Client: How does a binder cover a site where oily side chains lie among charged and polar groups? My target is the UPF0336 protein from Rhodococcus trifolii, and I have a 64-residue minibinder.

The target sequence is: MHSLVGEHFRMPDFYEVGREKIREFATAVQDAHPAHHTEAGAAELGHDTIIASPTFVSVLGGIALENLFEHVIGDYDPGSLLQIDQGFKIHNQIRVGDRLTSDLYLESFRQLAGSDIIVVKNDITDQNGRPMVTTRTTFMAQTGATIDPALTKVVDDVMARASKSRTRTP

The starting binder is: SFGGMTEDEMIEEVKRQARRFLESGNPNEDLLMIIAFQLLFFIFATKDPKNVKELIELAQRLMA

Structure prediction before any mutation:
Amino acid sequence: MHSLVGEHFRMPDFYEVGREKIREFATAVQDAHPAHHTEAGAAELGHDTIIASPTFVSVLGGIALENLFEHVIGDYDPGSLLQIDQGFKIHNQIRVGDRLTSDLYLESFRQLAGSDIIVVKNDITDQNGRPMVTTRTTFMAQTGATIDPALTKVVDDVMARASKSRTRTP
Amino acid sequence: SFGGMTEDEMIEEVKRQARRFLESGNPNEDLLMIIAFQLLFFIFATKDPKNVKELIELAQRLMA
Repeated sequence: MHSLVGEHFRMPDFYEVGREKIREFATAVQDAHPAHHTEAGAAELGHDTIIASPTFVSVLGGIALENLFEHVIGDYDPGSLLQIDQGFKIHNQIRVGDRLTSDLYLESFRQLAGSDIIVVKNDITDQNGRPMVTTRTTFMAQTGATIDPALTKVVDDVMARASKSRTRTP
Repeated sequence: SFGGMTEDEMIEEVKRQARRFLESGNPNEDLLMIIAFQLLFFIFATKDPKNVKELIELAQRLMA
């Protein structure tokens, strides 16, 4: 684990922010503001395209979560992780047509009293390299035991349901 | 579109959104999955262990 400091995983393809995905998200979270639904509504706020709801970053977080567990912290069961510090910063408004890329970094790793202390950064940038969102999370992990089985189950249930949903919607 | 939300305010909004979706009884699977991934993202983004517990409980209800 210590040898993994500086590990970097860049999302292999960009995520293009779709007009209908923004509208679907806004509907799901019951955000009725017209800027998230119509070009005319967005224009009232000075935007030439429909803009994403404030929490839309979670769509990108879902994409990044799979990469995080597969490529960066894959040796850890989700329930063995305790988040002891985290933050996120939204730098720019996400808009229809943005092409977003995630870069995950293992910024630091240390061991303290039988636990691993891990800092992961996710940099989300657009097609021009403009910063959109930055997240940084500090995990405390114990090897060999699941501390929070409810967290492990929730992750597994969401992922299993997502897989089942895709088979229903070809 | 809403500049100036703090992390705490965004977490509270996420909880409110999930509760409203659960209360609505909306059967739309695609919308449910949007809420589920939102909860999962913020579970790993919040600083407060109480928020982690509440977000997990909401996700459990959603997956039930």

Consultant: It has to bury nonpolar surface across helices, strands and loops without stranding polar groups away from water or a partner. All structures and binding outcomes here are computed, not measured. Each variant is compared with the incumbent, the best binder so far.

Client: What is the expected binding outcome of I34F?

Consultant: Probably diminished binding. Ile34, in the binder's second helix, rests against the target's Glu24, Phe25 and Ala28. Phenylalanine keeps those neighbours and reaches target Val59, but contacts with target His33 and Met159 disappear elsewhere. The larger ring may disturb how the binder sits.

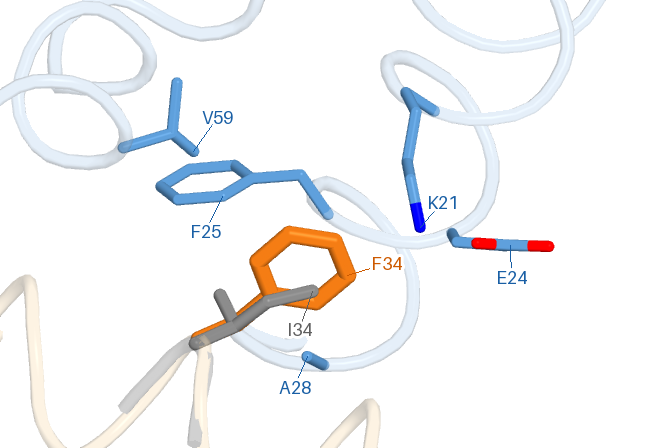
I34F beside target Glu24, Phe25, Ala28 and Val59, with the old side chain gray, the new one orange and target residues blue. Throughout, dashed lines are the polar contacts of just the one model drawn; some don't hold up in repeat predictions, and the text doesn't count them.

Client: Compared with the incumbent, does M33W with F44I improve binding?

Consultant: No, predicted binding declines sharply. Binder Met33 lies against target Arg161 and Ala162, while binder Phe44 nestles among target residues including Leu65, Phe69, Phe139 and Leu151. The variant cannot be placed reliably, so its contacts are unknown. Isoleucine may underfill that hydrophobic pocket, or tryptophan may crowd its neighbours.

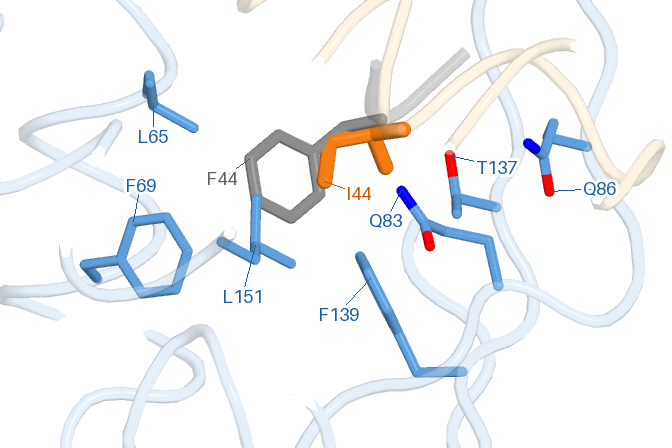
F44I, with the variant laid onto the earlier pose, among target Leu65, Phe69, Phe139 and Leu151.

Client: Is binding enhanced by M5E with D30K?

Consultant: No, it is predicted to diminish. Binder Met5 touches target Pro54, and binder Asp30 sits near the like charge of target Glu24. Neither replacement finds a lasting partner, and the pose shifts. Reversing the charge creates no salt bridge, while a nonpolar contact is lost.

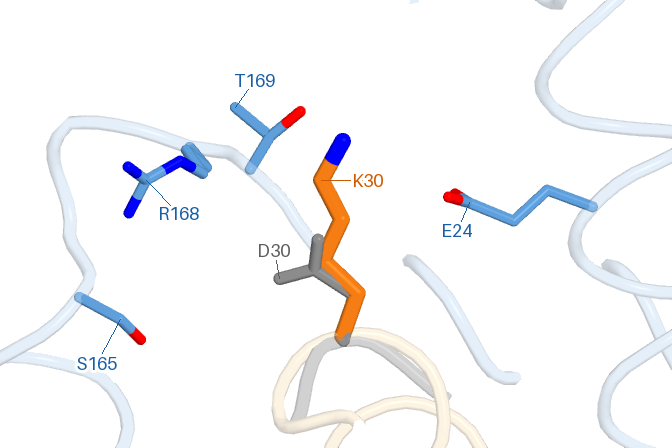
D30K near target Glu24, Ser165, Arg168 and Thr169.

Client: Is the T46S variant going to bind worse?

Consultant: No, about equally in the prediction. Both residues at this binder loop position hydrogen-bond to target Gln86 through the backbone, which probably makes threonine's extra methyl group dispensable. The incumbent stays.

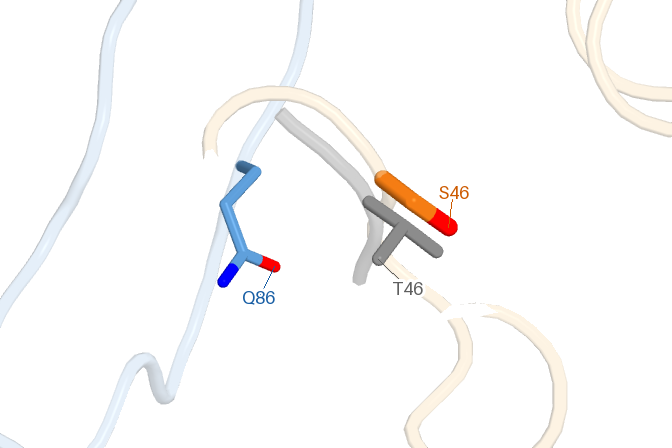
T46S beside target Gln86.

Client: Does A59F retain less affinity than the incumbent?

Consultant: Yes, its predicted affinity is far lower. Ala59, in the binder's third helix, touches target Val154. Phenylalanine also reaches target Asp157 and Val158, but binder Leu32 and Ala36 lose their hold on target Arg161 and Val158. The ring plausibly props the second helix away.

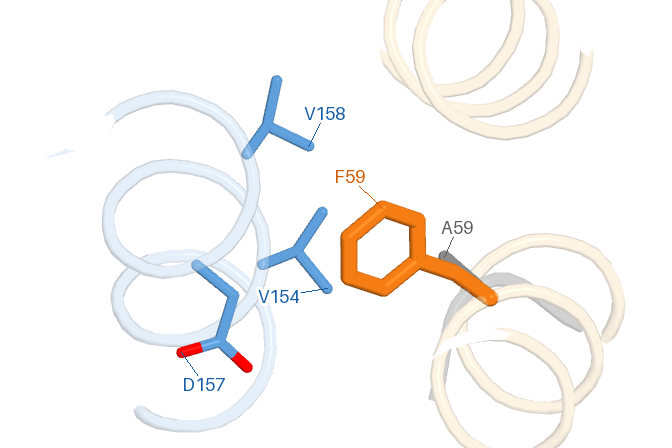
A59F against target Val154, Asp157 and Val158.

Client: What outcome is expected when L31F accompanies A59F?

Consultant: Probably diminished binding. Binder Phe31 adds target Thr27 to leucine's partners, Glu24 and Ala28. Binder Phe59 again reaches target Val158, and the same Leu32 and Ala36 contacts vanish. L31F appears to soften the cost of A59F without cancelling it.

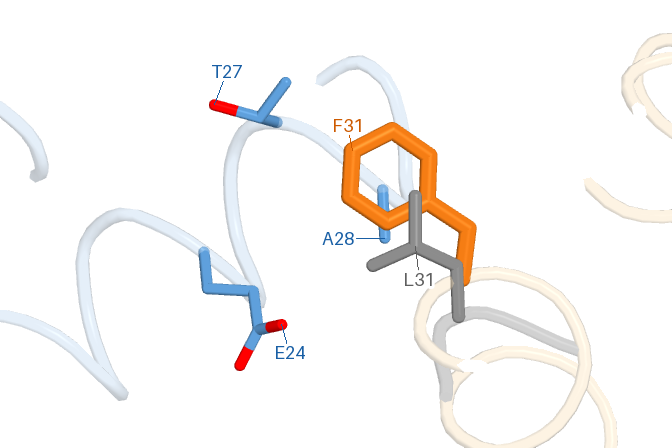
L31F beside target Glu24, Thr27 and Ala28.

Client: Does Q17D with A59F improve on the incumbent?

Consultant: No, predicted binding is on a par. In the binder's first helix, Asp17 keeps glutamine's contact with target Val29 and adds a hydrogen bond to target Thr55. The pose shifts, and binder Asp30 forms a salt bridge with target Lys21. Q17D seems to offset A59F, perhaps because the new pose accommodates the ring. Neither mutation is kept.

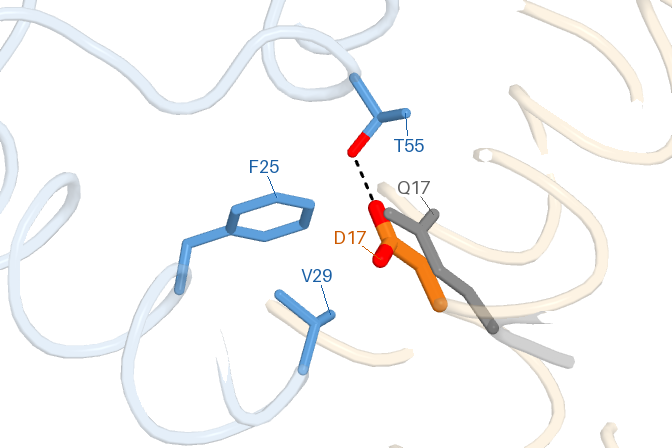
Q17D near target Phe25, Val29 and Thr55.

Client: Do D30E and M63F together enhance binding?

Consultant: No, modelled binding is diminished. Binder Glu30 still faces the like charge of target Glu24, and binder Phe63 touches target Asp157, Val158 and Arg161, as methionine does. Binder Ala36 and Phe37 lose contacts with that same target helix. A rigid ring may fit less well here, though the two mutations' effects cannot be separated.

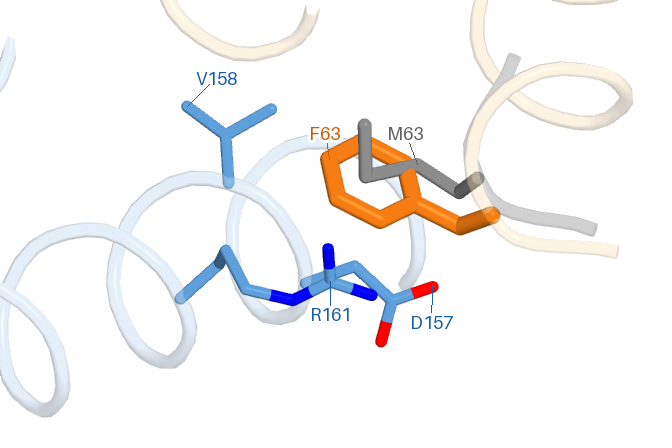
M63F against target Asp157, Val158 and Arg161.

Client: Is I35M with L40Y going to bind worse?

Consultant: No, it is predicted to bind better, and both mutations enter the incumbent. Binder Met35 keeps isoleucine's contact with target Val29. Where binder Leu40 touches target Val155 and Val158, tyrosine meets Val155 and Met159 and hydrogen-bonds to target Gln83. A ring with a polar tip seems suited to this mixed surface, although Met35 may share the credit.

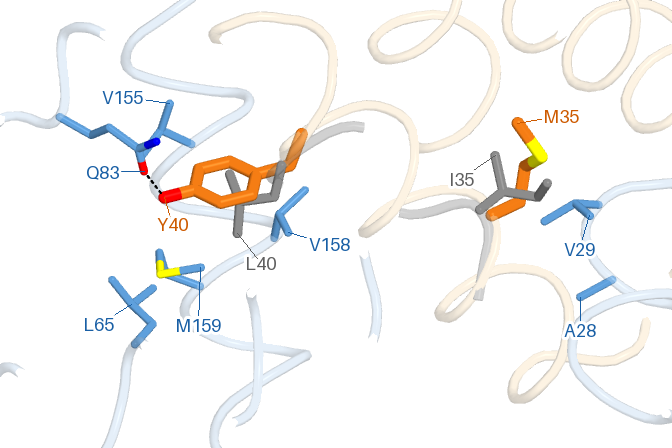
L40Y and I35M with target Val29, Gln83, Val155 and Met159.

Client: Does Q17L with A36K retain less affinity than this incumbent?

Consultant: Yes, far less is predicted. Binder Gln17 rests on target Val29, and binder Ala36 only grazes target Val158. No trustworthy pose emerges for the variant. A long, charged lysine facing valine could be costly, but Q17L may contribute too.

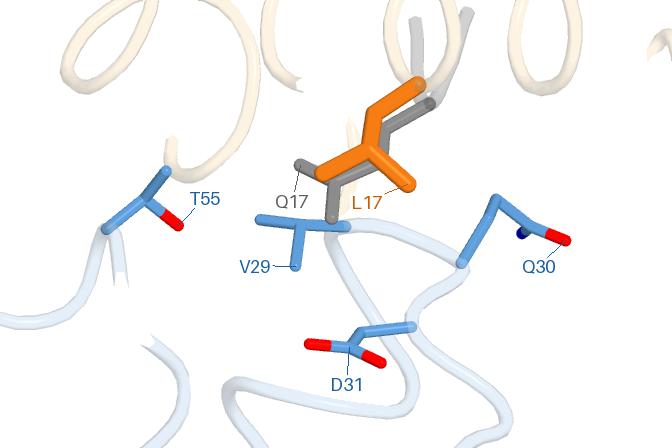
Q17L near target Val29, Gln30, Asp31 and Thr55.

Client: What should I expect from E29K with M63I?

Consultant: Probably diminished binding. Binder Glu29 forms a salt bridge with target Arg161, whereas lysine finds no stable partner. Binder Ile63 keeps methionine's contacts with target Asp157 and Arg161 and adds a backbone hydrogen bond to the latter. Losing the charge pair is a plausible cause, though not an isolated one.

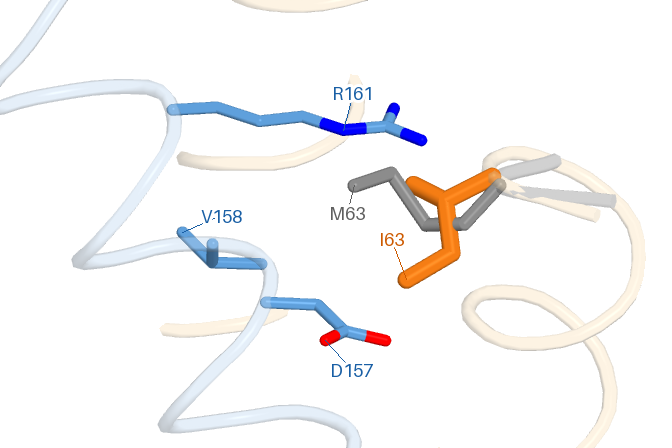
M63I beside target Asp157, Val158 and Arg161.

Client: Against the incumbent, does I34M with Y40A improve binding?

Consultant: No, computed binding falls steeply. Binder Ala40 loses tyrosine's hydrogen bond to target Gln83 and its nonpolar contacts. Binder Met34 keeps target Phe25 but trades Glu24 and Ala28 for Phe56, Ser58 and Val59. An empty space at position 40 and the rearrangement around position 34 could both hurt.

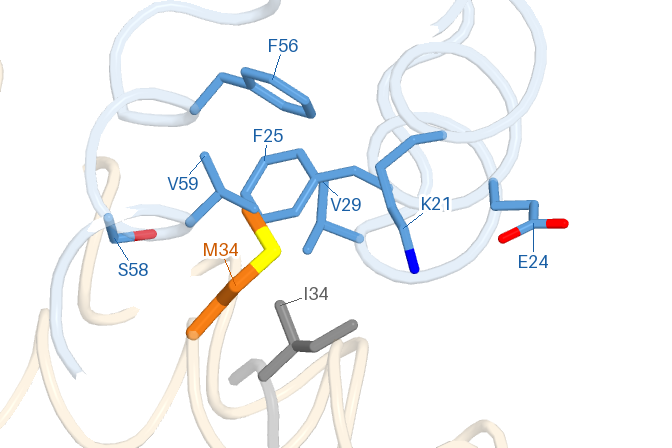
I34M among target Phe25, Phe56, Ser58 and Val59.

Client: Is binding enhanced by A45L?

Consultant: No, it is greatly diminished in the prediction. Binder Ala45 sits against target Phe88. Leucine additionally reaches target Thr135, but distant contacts with target Gln30 and Ala162 are lost. That suggests a tight spot where extra bulk levers other parts of the binder away.

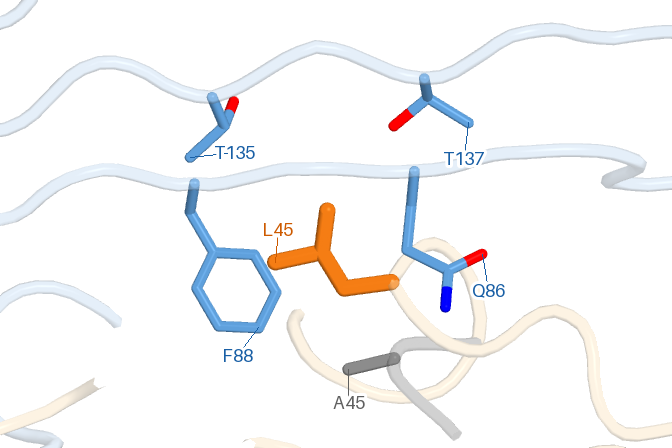
A45L beside target Gln86, Phe88, Thr135 and Thr137.

Client: Will I43T bind worse?

Consultant: Yes, it is expected to. Binder Ile43 only brushes target Leu151 and Val154, while threonine rests against Leu151, and binder Phe2 loses target Ile51. These contacts do not readily explain the decline. Threonine's polarity or weaker preference for helices might matter.

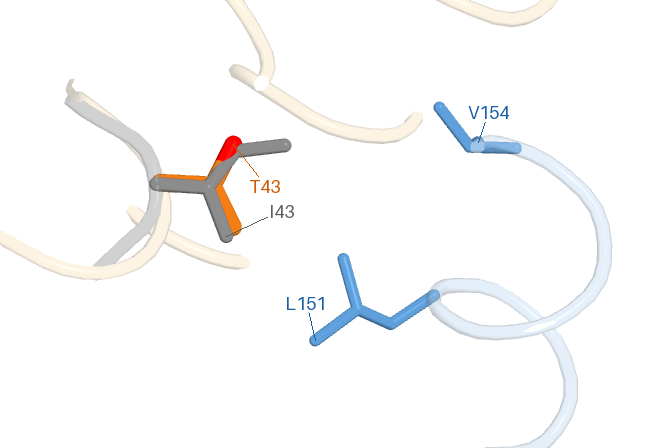
I43T near target Leu151 and Val154.

Client: Does E7Q with F37M retain less affinity?

Consultant: No, it holds more predicted affinity, and both mutations are carried forward. Binder Gln7 settles against target Phe88, which glutamate hardly reaches. Binder Phe37 presses on target Ser58, Gly62, Val158 and Ala162, whereas methionine merely skims the first three. Binder Leu32 also gains contact with target Arg161. A flexible chain may let the helix seat better, but either mutation could be responsible.

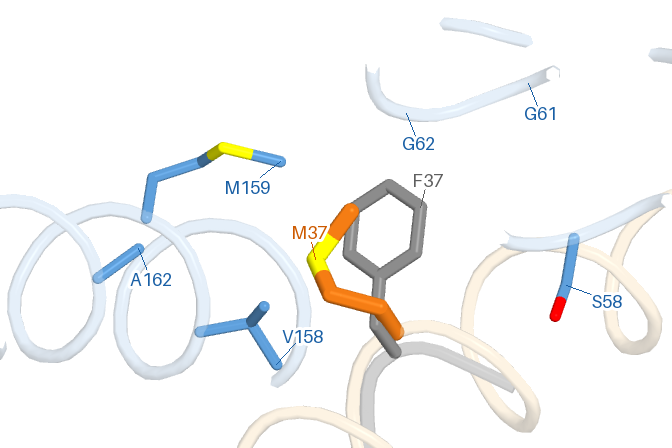
F37M among target Ser58, Gly62, Val158, Met159 and Ala162.

Client: What is the expected outcome of L31H?

Consultant: Probably improved binding, so this becomes the incumbent. Binder Leu31 by now touches only target Ala28, and histidine adds target Glu24. A polar ring may suit that acidic neighbour better than leucine does, although no hydrogen bond or salt bridge between them appears. The gain comes despite lost interactions elsewhere with target Gln30 and Arg161.

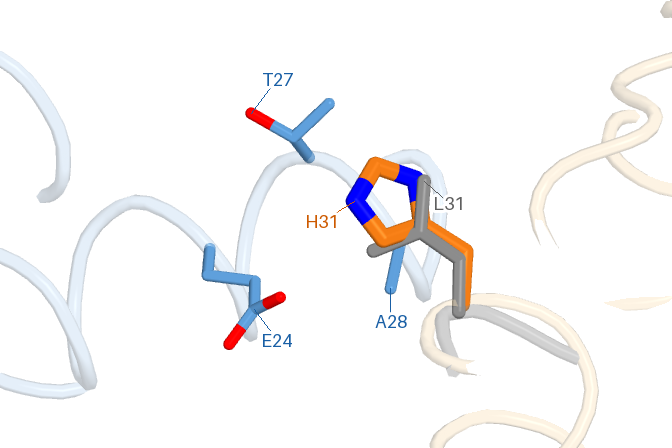
L31H beside target Glu24, Thr27 and Ala28.

Client: Compared with that incumbent, does Q38E improve binding?

Consultant: No, modelled binding is on a par, and the binder keeps Gln38. Glutamate preserves the contacts with target Val29 and Thr55, including the hydrogen bond to Thr55. Shape and hydrogen bonding seem to matter more here than charge.

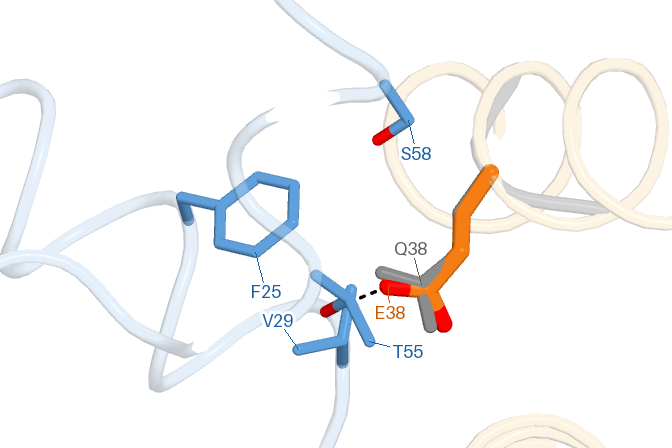
Q38E near target Phe25, Val29, Thr55 and Ser58.

Client: Is binding enhanced by F2Y with Y40L?

Consultant: No, it is predicted to be essentially unaltered, and neither mutation is kept. Binder Phe2 lies against target Pro54, while tyrosine only grazes Pro54 and Gln93. Binder Leu40 loses the hydrogen bond to target Gln83 but covers target Val155 and Val158. Unless F2Y compensates, that bond seems less important than filling the space.

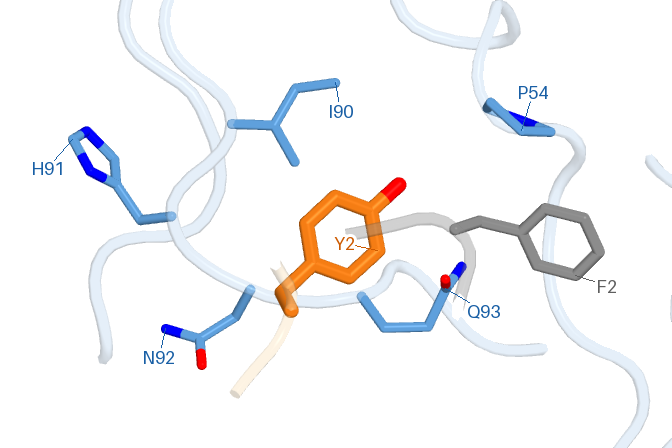
F2Y, with the old binder laid onto the new pose, near target Pro54, Ile90 and Gln93.

Client: Which design is best overall?

Consultant: The one carrying E7Q, L31H, I35M, F37M and L40Y. It is predicted to bind far better than the starting binder, with a confidently modelled interface.

Its sequence is: SFGGMTQDEMIEEVKRQARRFLESGNPNEDHLMIMAMQLYFFIFATKDPKNVKELIELAQRLMA

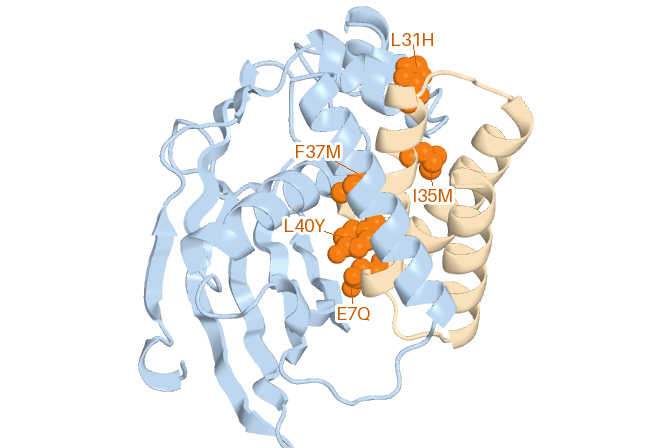
The whole final complex, with the target pale blue, the binder pale orange and side chains that differ from the start as orange spheres.

Client: So what does this target want from a binder?

Consultant: The predictions favor a largely hydrophobic second helix at the centre of the interface. Binder Ile34 and Met35 cover the target helix from Glu24 to Val29. Binder Phe41 and Phe42 meet target Phe88, and binder Phe44 spans from the target's Gln83 strand to Leu151 and Val155. Binder position 40 appears to need a sizeable side chain, either tyrosine or leucine. Met35 and Met37 are favored in the binder, as is Gln7, though each only as part of a paired mutation.

Around that core, the predictions favor histidine at binder position 31 beside target Glu24, an acid at 29 facing target Arg161, and glutamine or glutamate at 38 to hydrogen-bond with target Thr55.

They also favor keeping the binder's Ile43 and its small Ala45 and Ala59. They disfavor a ring at 34, leucine at 45 and, without a compensating mutation, phenylalanine at 59. Each of those larger side chains touches more of the target locally while contacts elsewhere are lost, so added bulk has to be judged across the whole interface.